User: A methionine sits at the start of a helix, next to a lysine, in the actin-binding protein cofilin from Mytilus. What does that patch want from a 67-residue minibinder?

Target: MTRKMAMSGVGLCDGVVKTYDTKLKTKHLLDALVLLINKEEKRQIVAEHEFEAGTLPFEELKKILPPKEPRYVLYDYNYTTENGQKHSKIILVSWSPDEAPMKEKMIYASSKDAVKKKLQAIKIEVQANDLGDLDEADIEAKLKKI

Starting binder: SIEGYSPEYRAALREFGRLYRRTPEEVYRLLEEMIGRPSRRDLEEARRDPEEFKEAYREVLEALRRQ

In silico complex, binder last:
């Protein structure tokens, strides 16, 4: 059955905002917060999984992304600059795999504004259609420029 | 840029562009902003059900304008 709810009506669950602000942004207790848009009649952006700090290296993120469904991932990305300084920046991965239905990818695209407006301190967004788009060298290069 | 894509992929962008009166480059750029690189499957899916895609496309454009 095709959903009839307008895509612009998809909201971000209040619990997601609280989890992001406290556990990921402020306290760095999570490596990743994975979000999905649920299949309920009133579609909402909800947390699918919270990955505690130290449990999901970026290479392992690539293994948990579903090949036929979109996701948003808020990831606490760690890197070291040439002078040896360690940095942590939050990135938004927009997982939009080639095998996902186009309508679902467009719903995620139209709902991304709600994520970016309610979740502060996202430094860059990475749009990924396959795992090759999740290249750490490219991500680090972008983060070092800001 | 679409220059590095196959002739078949570029032909699919032309067919999609015809539905919306856009050039292949304009179609690619708009879809890239929405969903990243559009696949041939994406273009074929949109062609098969243009009314559903037009509705979704309108909603995405509206959301992008609010940024």
């Amino acid at each position: 059955m095709t959903r009839k709810m307008a895509m612009s009506g998809v909201g971000l669950c209040d619990g997601v905002v609280k989890t992001y602000d406290t556990k990921l942004k402020t306290k760095h207790l999570l490596d990743a917060l994975v979000l999905l848009i649920n299949k309920e009649e009133k579609r909402q952006i909800v947390a699918e999984h919270e990955f505690e700090a130290g449990t999901l290296p970026f290479e392992e993120l690539k293994k948990i992304l579903p090949p036929k469904e979109p996701r948003y991932v808020l990831y606490d990305y760690n890197y070291t600059t040439e002078n040896g300084q360690k940095h942590s920046k939050i990135i938004l991965v927009s997982w939009s795999p080639d095998e996902a239905p186009m309508k679902e990818k467009m719903i995620y695209a139209s709902s991304k504004d709600a994520v970016k407006k309610k979740l502060q301190a996202i430094k860059i967004e990475v749009q990924a259609n396959d795992l090759g788009d999740l290249d750490e060298a490219d991500i680090e290069a972008k983060l070092k420029k800001i | 840029s679409i220059e590095g894509y196959s002739p078949e992929y570029r032909a699919a962008l032309r067919e999609f562009g015809r539905l919306y009166r856009r050039t292949p480059e304009e179609v690619y750029r708009l879809l890239e902003e929405m969903i990243g690189r559009p696949s041939r499957r994406d273009l074929e899916e949109a062609r098969r059900d243009p009314e559903e895609f037009k509705e979704a496309y309108r909603e995405v454009l509206e959301a992008l304008r609010r940024q």

Reply: That methionine is target M102. All structures and binding outcomes here come from computation, not measurement. Each mutant is built on and compared with the incumbent, the best design so far.

User: What does R37M do in a binder loop?

Reply: The starting design has no reliable placement on the target, so its residues, R37 included, have no assignable contacts. Removing this charge reduces predicted binding, and the placement stays uncertain.

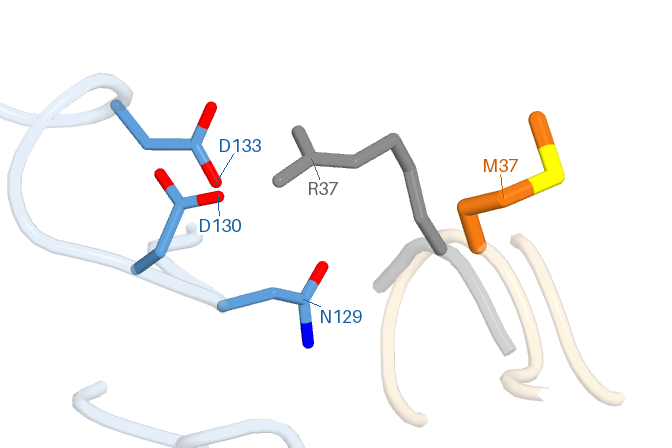
R37M, with the old side chain gray, the new one orange, and target N129, D130 and D133 blue. Only one of the repeated predictions is pictured each time, with dashes for its possible hydrogen bonds; a bond that most other predictions lack is treated as absent in the text.

User: And I35E/A63I, in helices 2 and 4?

Reply: The modelled interaction gets weaker. Without a dependable pose, neither the added charge nor the added bulk can be blamed.

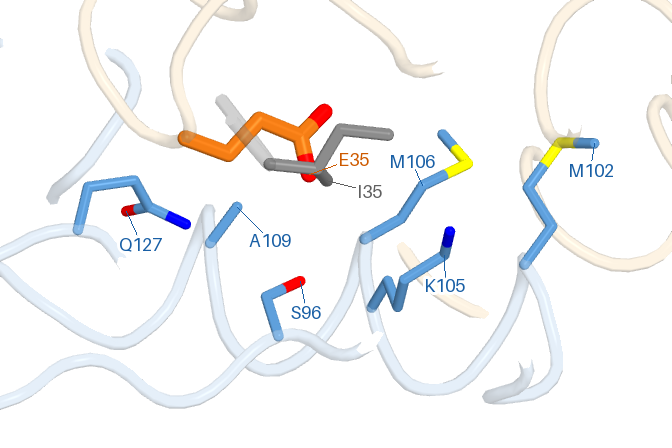
I35E with target M102, K105 and M106.

User: What about M34F/D42Y, putting rings on helices 2 and 3?

Reply: Predicted binding is reduced, with no trustworthy contacts to explain why.

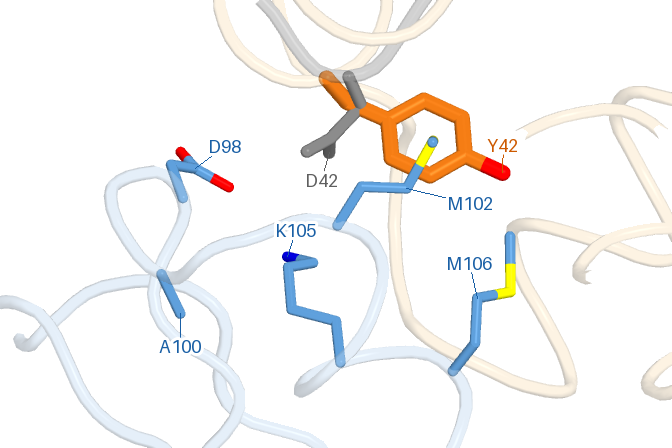
D42Y with target D98, M102 and K105.

User: How does I35T/D42S/L64E fare, across helices 2, 3 and 4?

Reply: Two hydrophobic side chains turn polar and an aspartate becomes neutral. The modelled interaction weakens, and the pose remains unresolved.

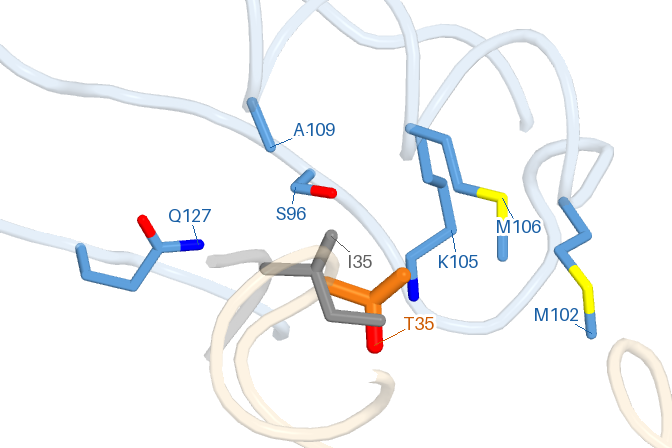
I35T with target K105, M106 and A109.

User: And D42W alone?

Reply: Exchanging this small acid for a large ring lowers predicted binding. No settled pose offers a reason.

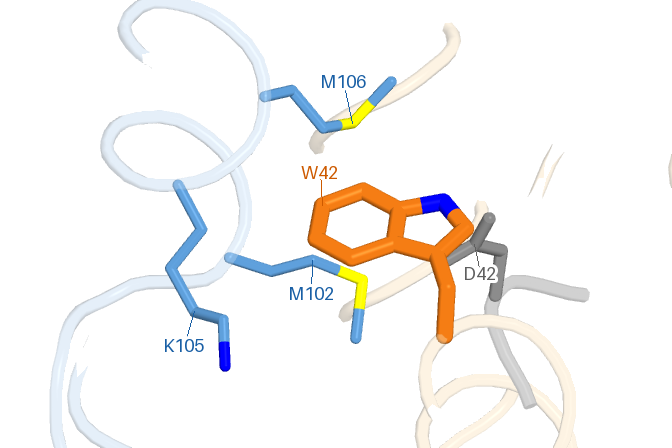
D42W with target M102, K105 and M106, the old binder laid onto the new pose.

User: What if E45K reverses a charge on helix 3?

Reply: The modelled interaction gets weaker. Repulsion from the site's lysines is conceivable, but the placement is too uncertain to tell.

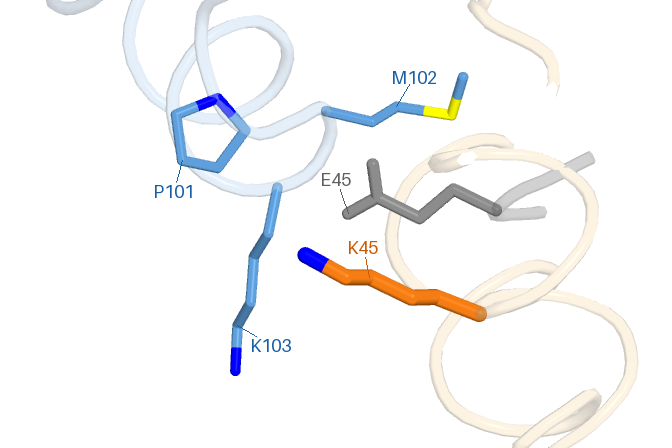
E45K with target P101, M102 and K103.

User: Does R41G, removing a side chain from that helix, matter?

Reply: Predicted binding is essentially unchanged, still without a defined pose. The starting design remains the incumbent.

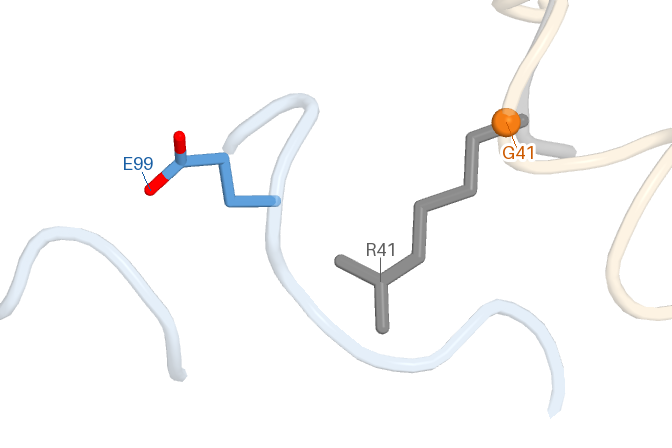
R41G with target E99.

User: What about R37Y in the loop?

Reply: Tyrosine reduces predicted binding, as methionine does. Both remove a positive charge, but no reliable contact shows why that would matter.

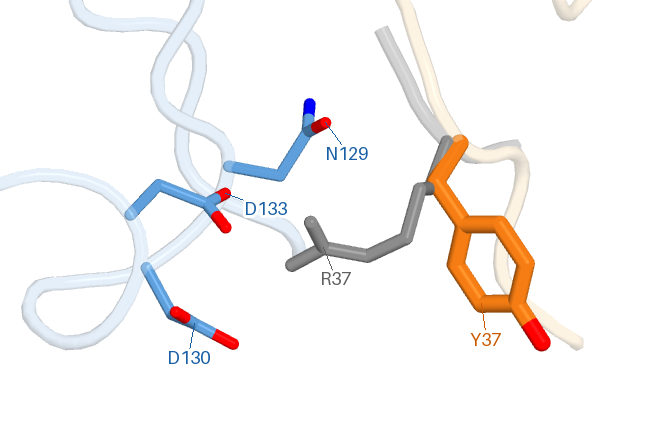
R37Y with target N129, D130 and D133.

User: And M34L/I35L in helix 2?

Reply: Both positions stay hydrophobic. The modelled interaction gets stronger, a credible pose appears, and this mutant becomes the incumbent. Binder L35 rests against target K105, M106 and A109, with backbone hydrogen bonds to target Q127 and N129. Binder L34 only grazes target A109, K112 and Q127. Leucine branches farther from the backbone than isoleucine, which may suit both helix and surface, though the two replacements are not separated.

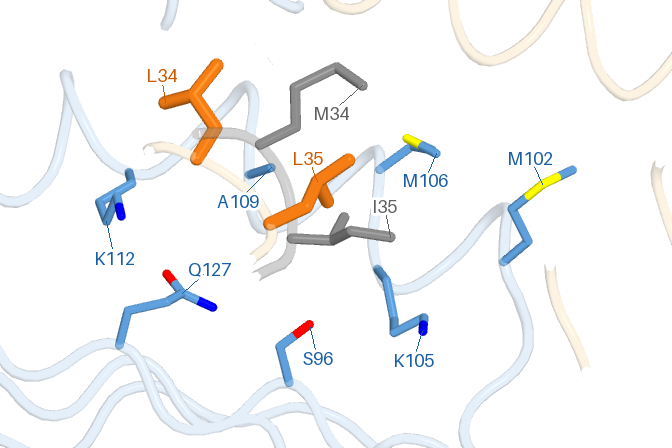
M34L/I35L with target K105, M106, A109 and K112.

User: What does L34F/L35K/Y57E do?

Reply: It replaces both of those leucines and helix 4's Y57, which lies against target M102 and M106. Predicted binding drops sharply, and the pose becomes uncertain. Charged groups probably suit the methionines poorly, and a lysine at 35 could repel target K105.

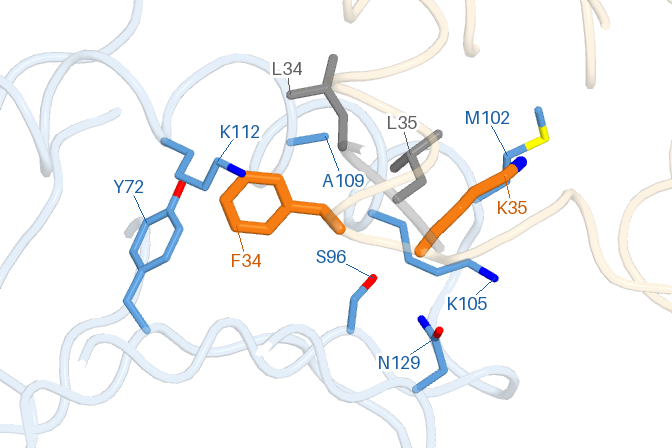
L34F/L35K with target M102, K105, A109 and K112.

User: And Y20D, in a loop?

Reply: Binder Y20 makes no lasting contact with the target. Predicted binding improves, and D20 is carried forward. It makes no lasting contact either, but the pose shifts: binder R41, A56 and Q67 now meet target E99, K103 and D113 respectively, while binder L35 leaves target A109 and binder Y57 leaves target M106. The benefit seems indirect.

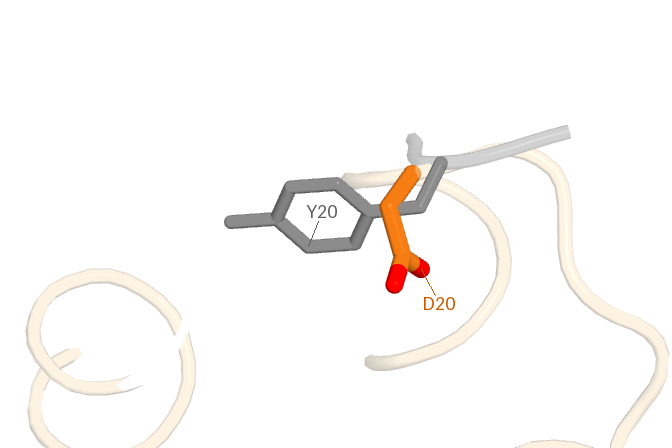
Y20D, the old binder laid onto the new pose, with no target residue near enough to draw.

User: What about R41Q?

Reply: Binder R41 lies along target E99, A100 and P101 and hydrogen-bonds to the E99 backbone. With glutamine the modelled interaction gets weaker and the placement unreliable. A shorter, neutral side chain may serve this acidic loop less well. R41G's lack of effect could reflect a starting design with no settled contact to lose.

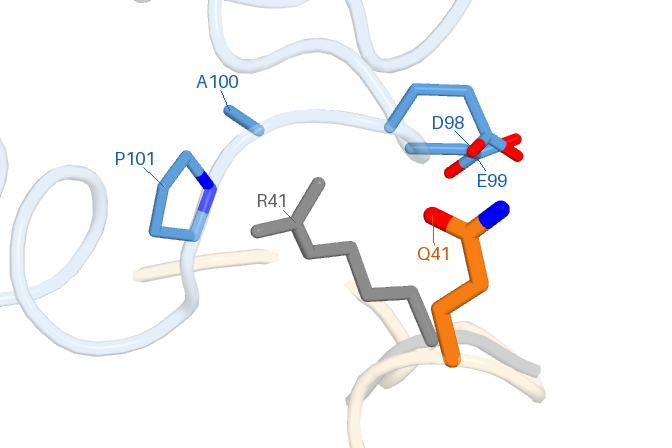
R41Q laid onto the earlier pose, with target E99, A100 and P101.

User: And T23S/R41Q/E52L?

Reply: Besides that arginine, this replaces loop residue T23, which has no persistent target contact, and helix 4's E52, which forms a salt bridge with target K103. Predicted binding is greatly reduced, leaving no clear pose. Losing the bridge plausibly adds to the cost of R41Q, though E52L is not isolated.

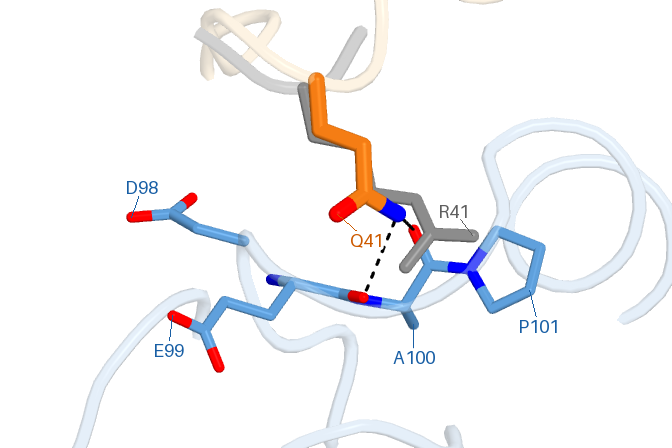
R41Q with target D98, E99, A100 and P101.

User: How about L35S/E45D/F53L?

Reply: Binder L35 touches target K105 and M106, binder E45 hydrogen-bonds to the backbone of target M102, and helix 4's F53 leans on that methionine. The modelled interaction becomes much weaker, with no dependable placement. Lost hydrophobic packing is a possible cause, but this mutant cannot apportion the blame.

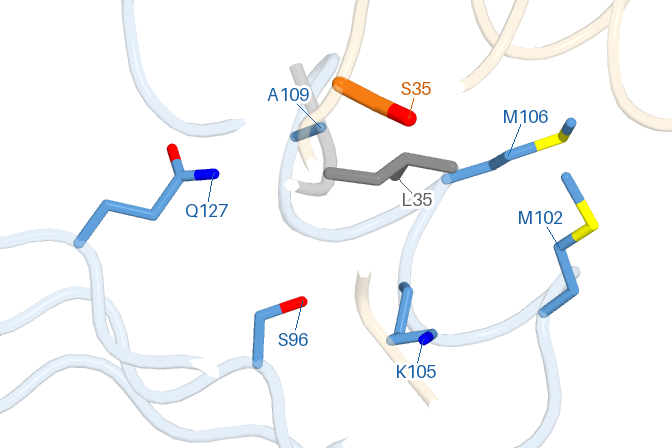
L35S laid onto the earlier pose, with target M102, K105 and M106.

User: What does T23S/F53L/K54R do?

Reply: Only F53 steadily touches the target, at M102; T23 and helix 4's K54 do not. Predicted binding is improved, and all three replacements join the incumbent. Binder L53 contacts target M102 and K103, while binder E45 gains packing against target P101 and M102 and a hydrogen bond to the K103 backbone. The smaller leucine may let the helices settle closer, although the other replacements could contribute.

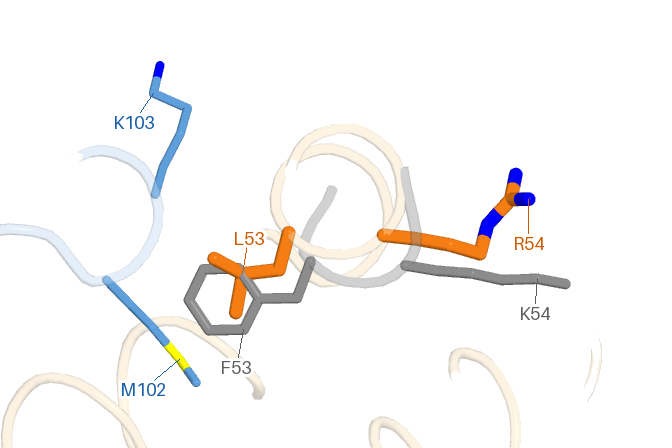
F53L/K54R with target M102 and K103.

User: And E45D alone?

Reply: Binder E45 sits against target P101 and M102, hydrogen-bonding to the backbone at M102 and K103. The modelled interaction gets much stronger, making this the incumbent. D45 keeps only the packing and hydrogen bond with target M102, so the contacts alone do not explain the gain. Perhaps the shorter acid caps the start of the target helix, where backbone NH groups are exposed, with less flexibility to give up.

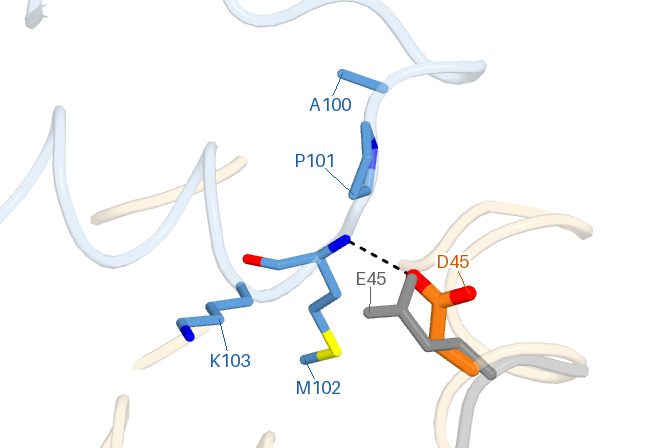
E45D with target P101, M102 and K103.

User: What about L35S alone?

Reply: Binder L35 now nestles against target M102, K105 and M106, its backbone hydrogen-bonded to target N129. Predicted binding falls steeply, and no reliable pose remains. Small, polar serine probably cannot cover the methionines and the lysine's hydrocarbon stem. This also makes L35S the likeliest culprit in L35S/E45D/F53L, whose other replacements are both in the incumbent.

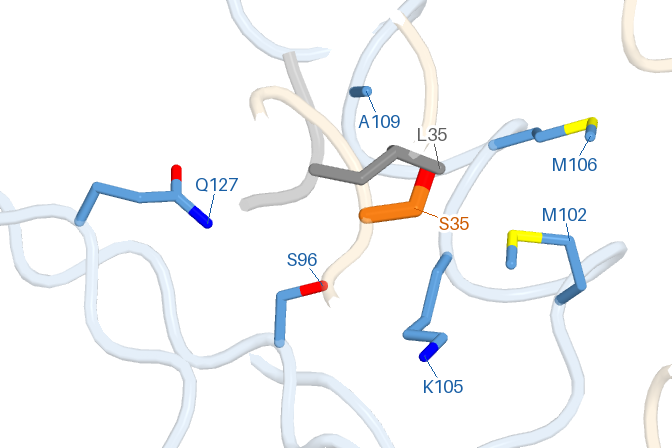
L35S with target M102, K105 and M106.

User: And S39F/D42S?

Reply: Binder loop residue S39 touches target D98 and hydrogen-bonds to its backbone. Binder D42 lies against target M102 and forms a salt bridge with target K105. The modelled interaction is far weaker and the pose uncertain. Phenylalanine lacks the hydroxyl and serine lacks the charge, so either loss could be responsible.

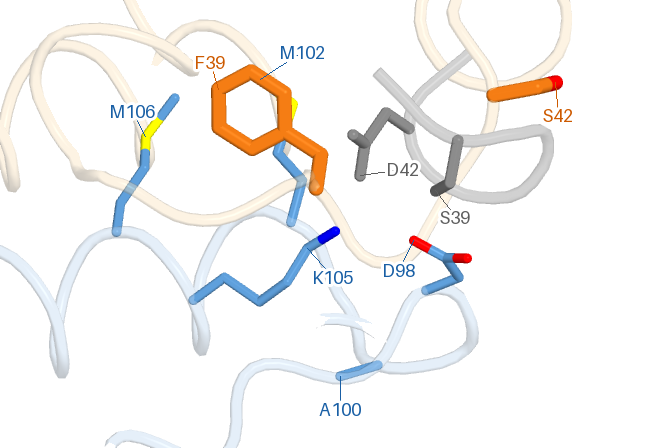
S39F/D42S laid onto the earlier pose, with target D98, M102 and K105.

User: Which design comes out best?

Reply: The incumbent carrying Y20D/T23S/M34L/I35L/E45D/F53L/K54R, with a confidently modelled interface and predicted binding greatly improved over the start.

Final binder: SIEGYSPEYRAALREFGRLDRRSPEEVYRLLEELLGRPSRRDLEDARRDPEELREAYREVLEALRRQ

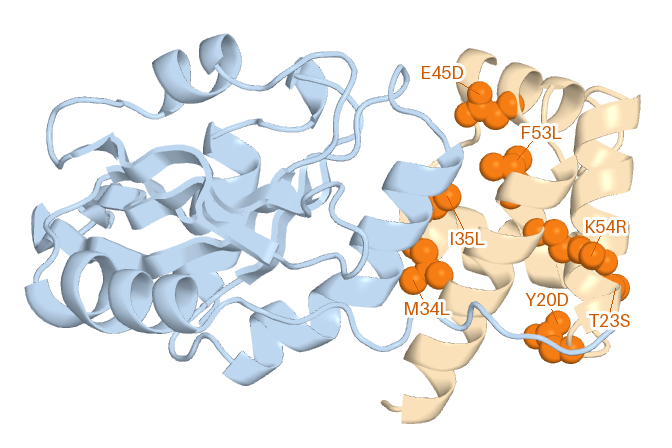
The final complex, target pale blue and binder pale orange, with side chains that differ from the start as orange spheres.

User: So what does this target want from a binder?

Reply: The predictions favor hydrophobic cover for target M102 and M106. Binder L35 touches both, Y9 and L53 meet the first, and F16, L31, A56, Y57 and V60 surround the second. Leucine at 35 has the most direct support.

Around that core, they favor polar side chains of the right reach: aspartate over glutamate at 45 for the target M102 backbone, and arginine over glutamine at 41 for the target E99 loop. They also appear to favor serine at 39 for the target D98 backbone and acids at 42 and 52 for target K105 and K103, though those contacts are tested only in combined replacements.

They argue against polar or charged residues at 35, lysine at 45, and trading the acid at 42 for a ring or serine, with several of those verdicts resting on combined replacements or uncertain poses.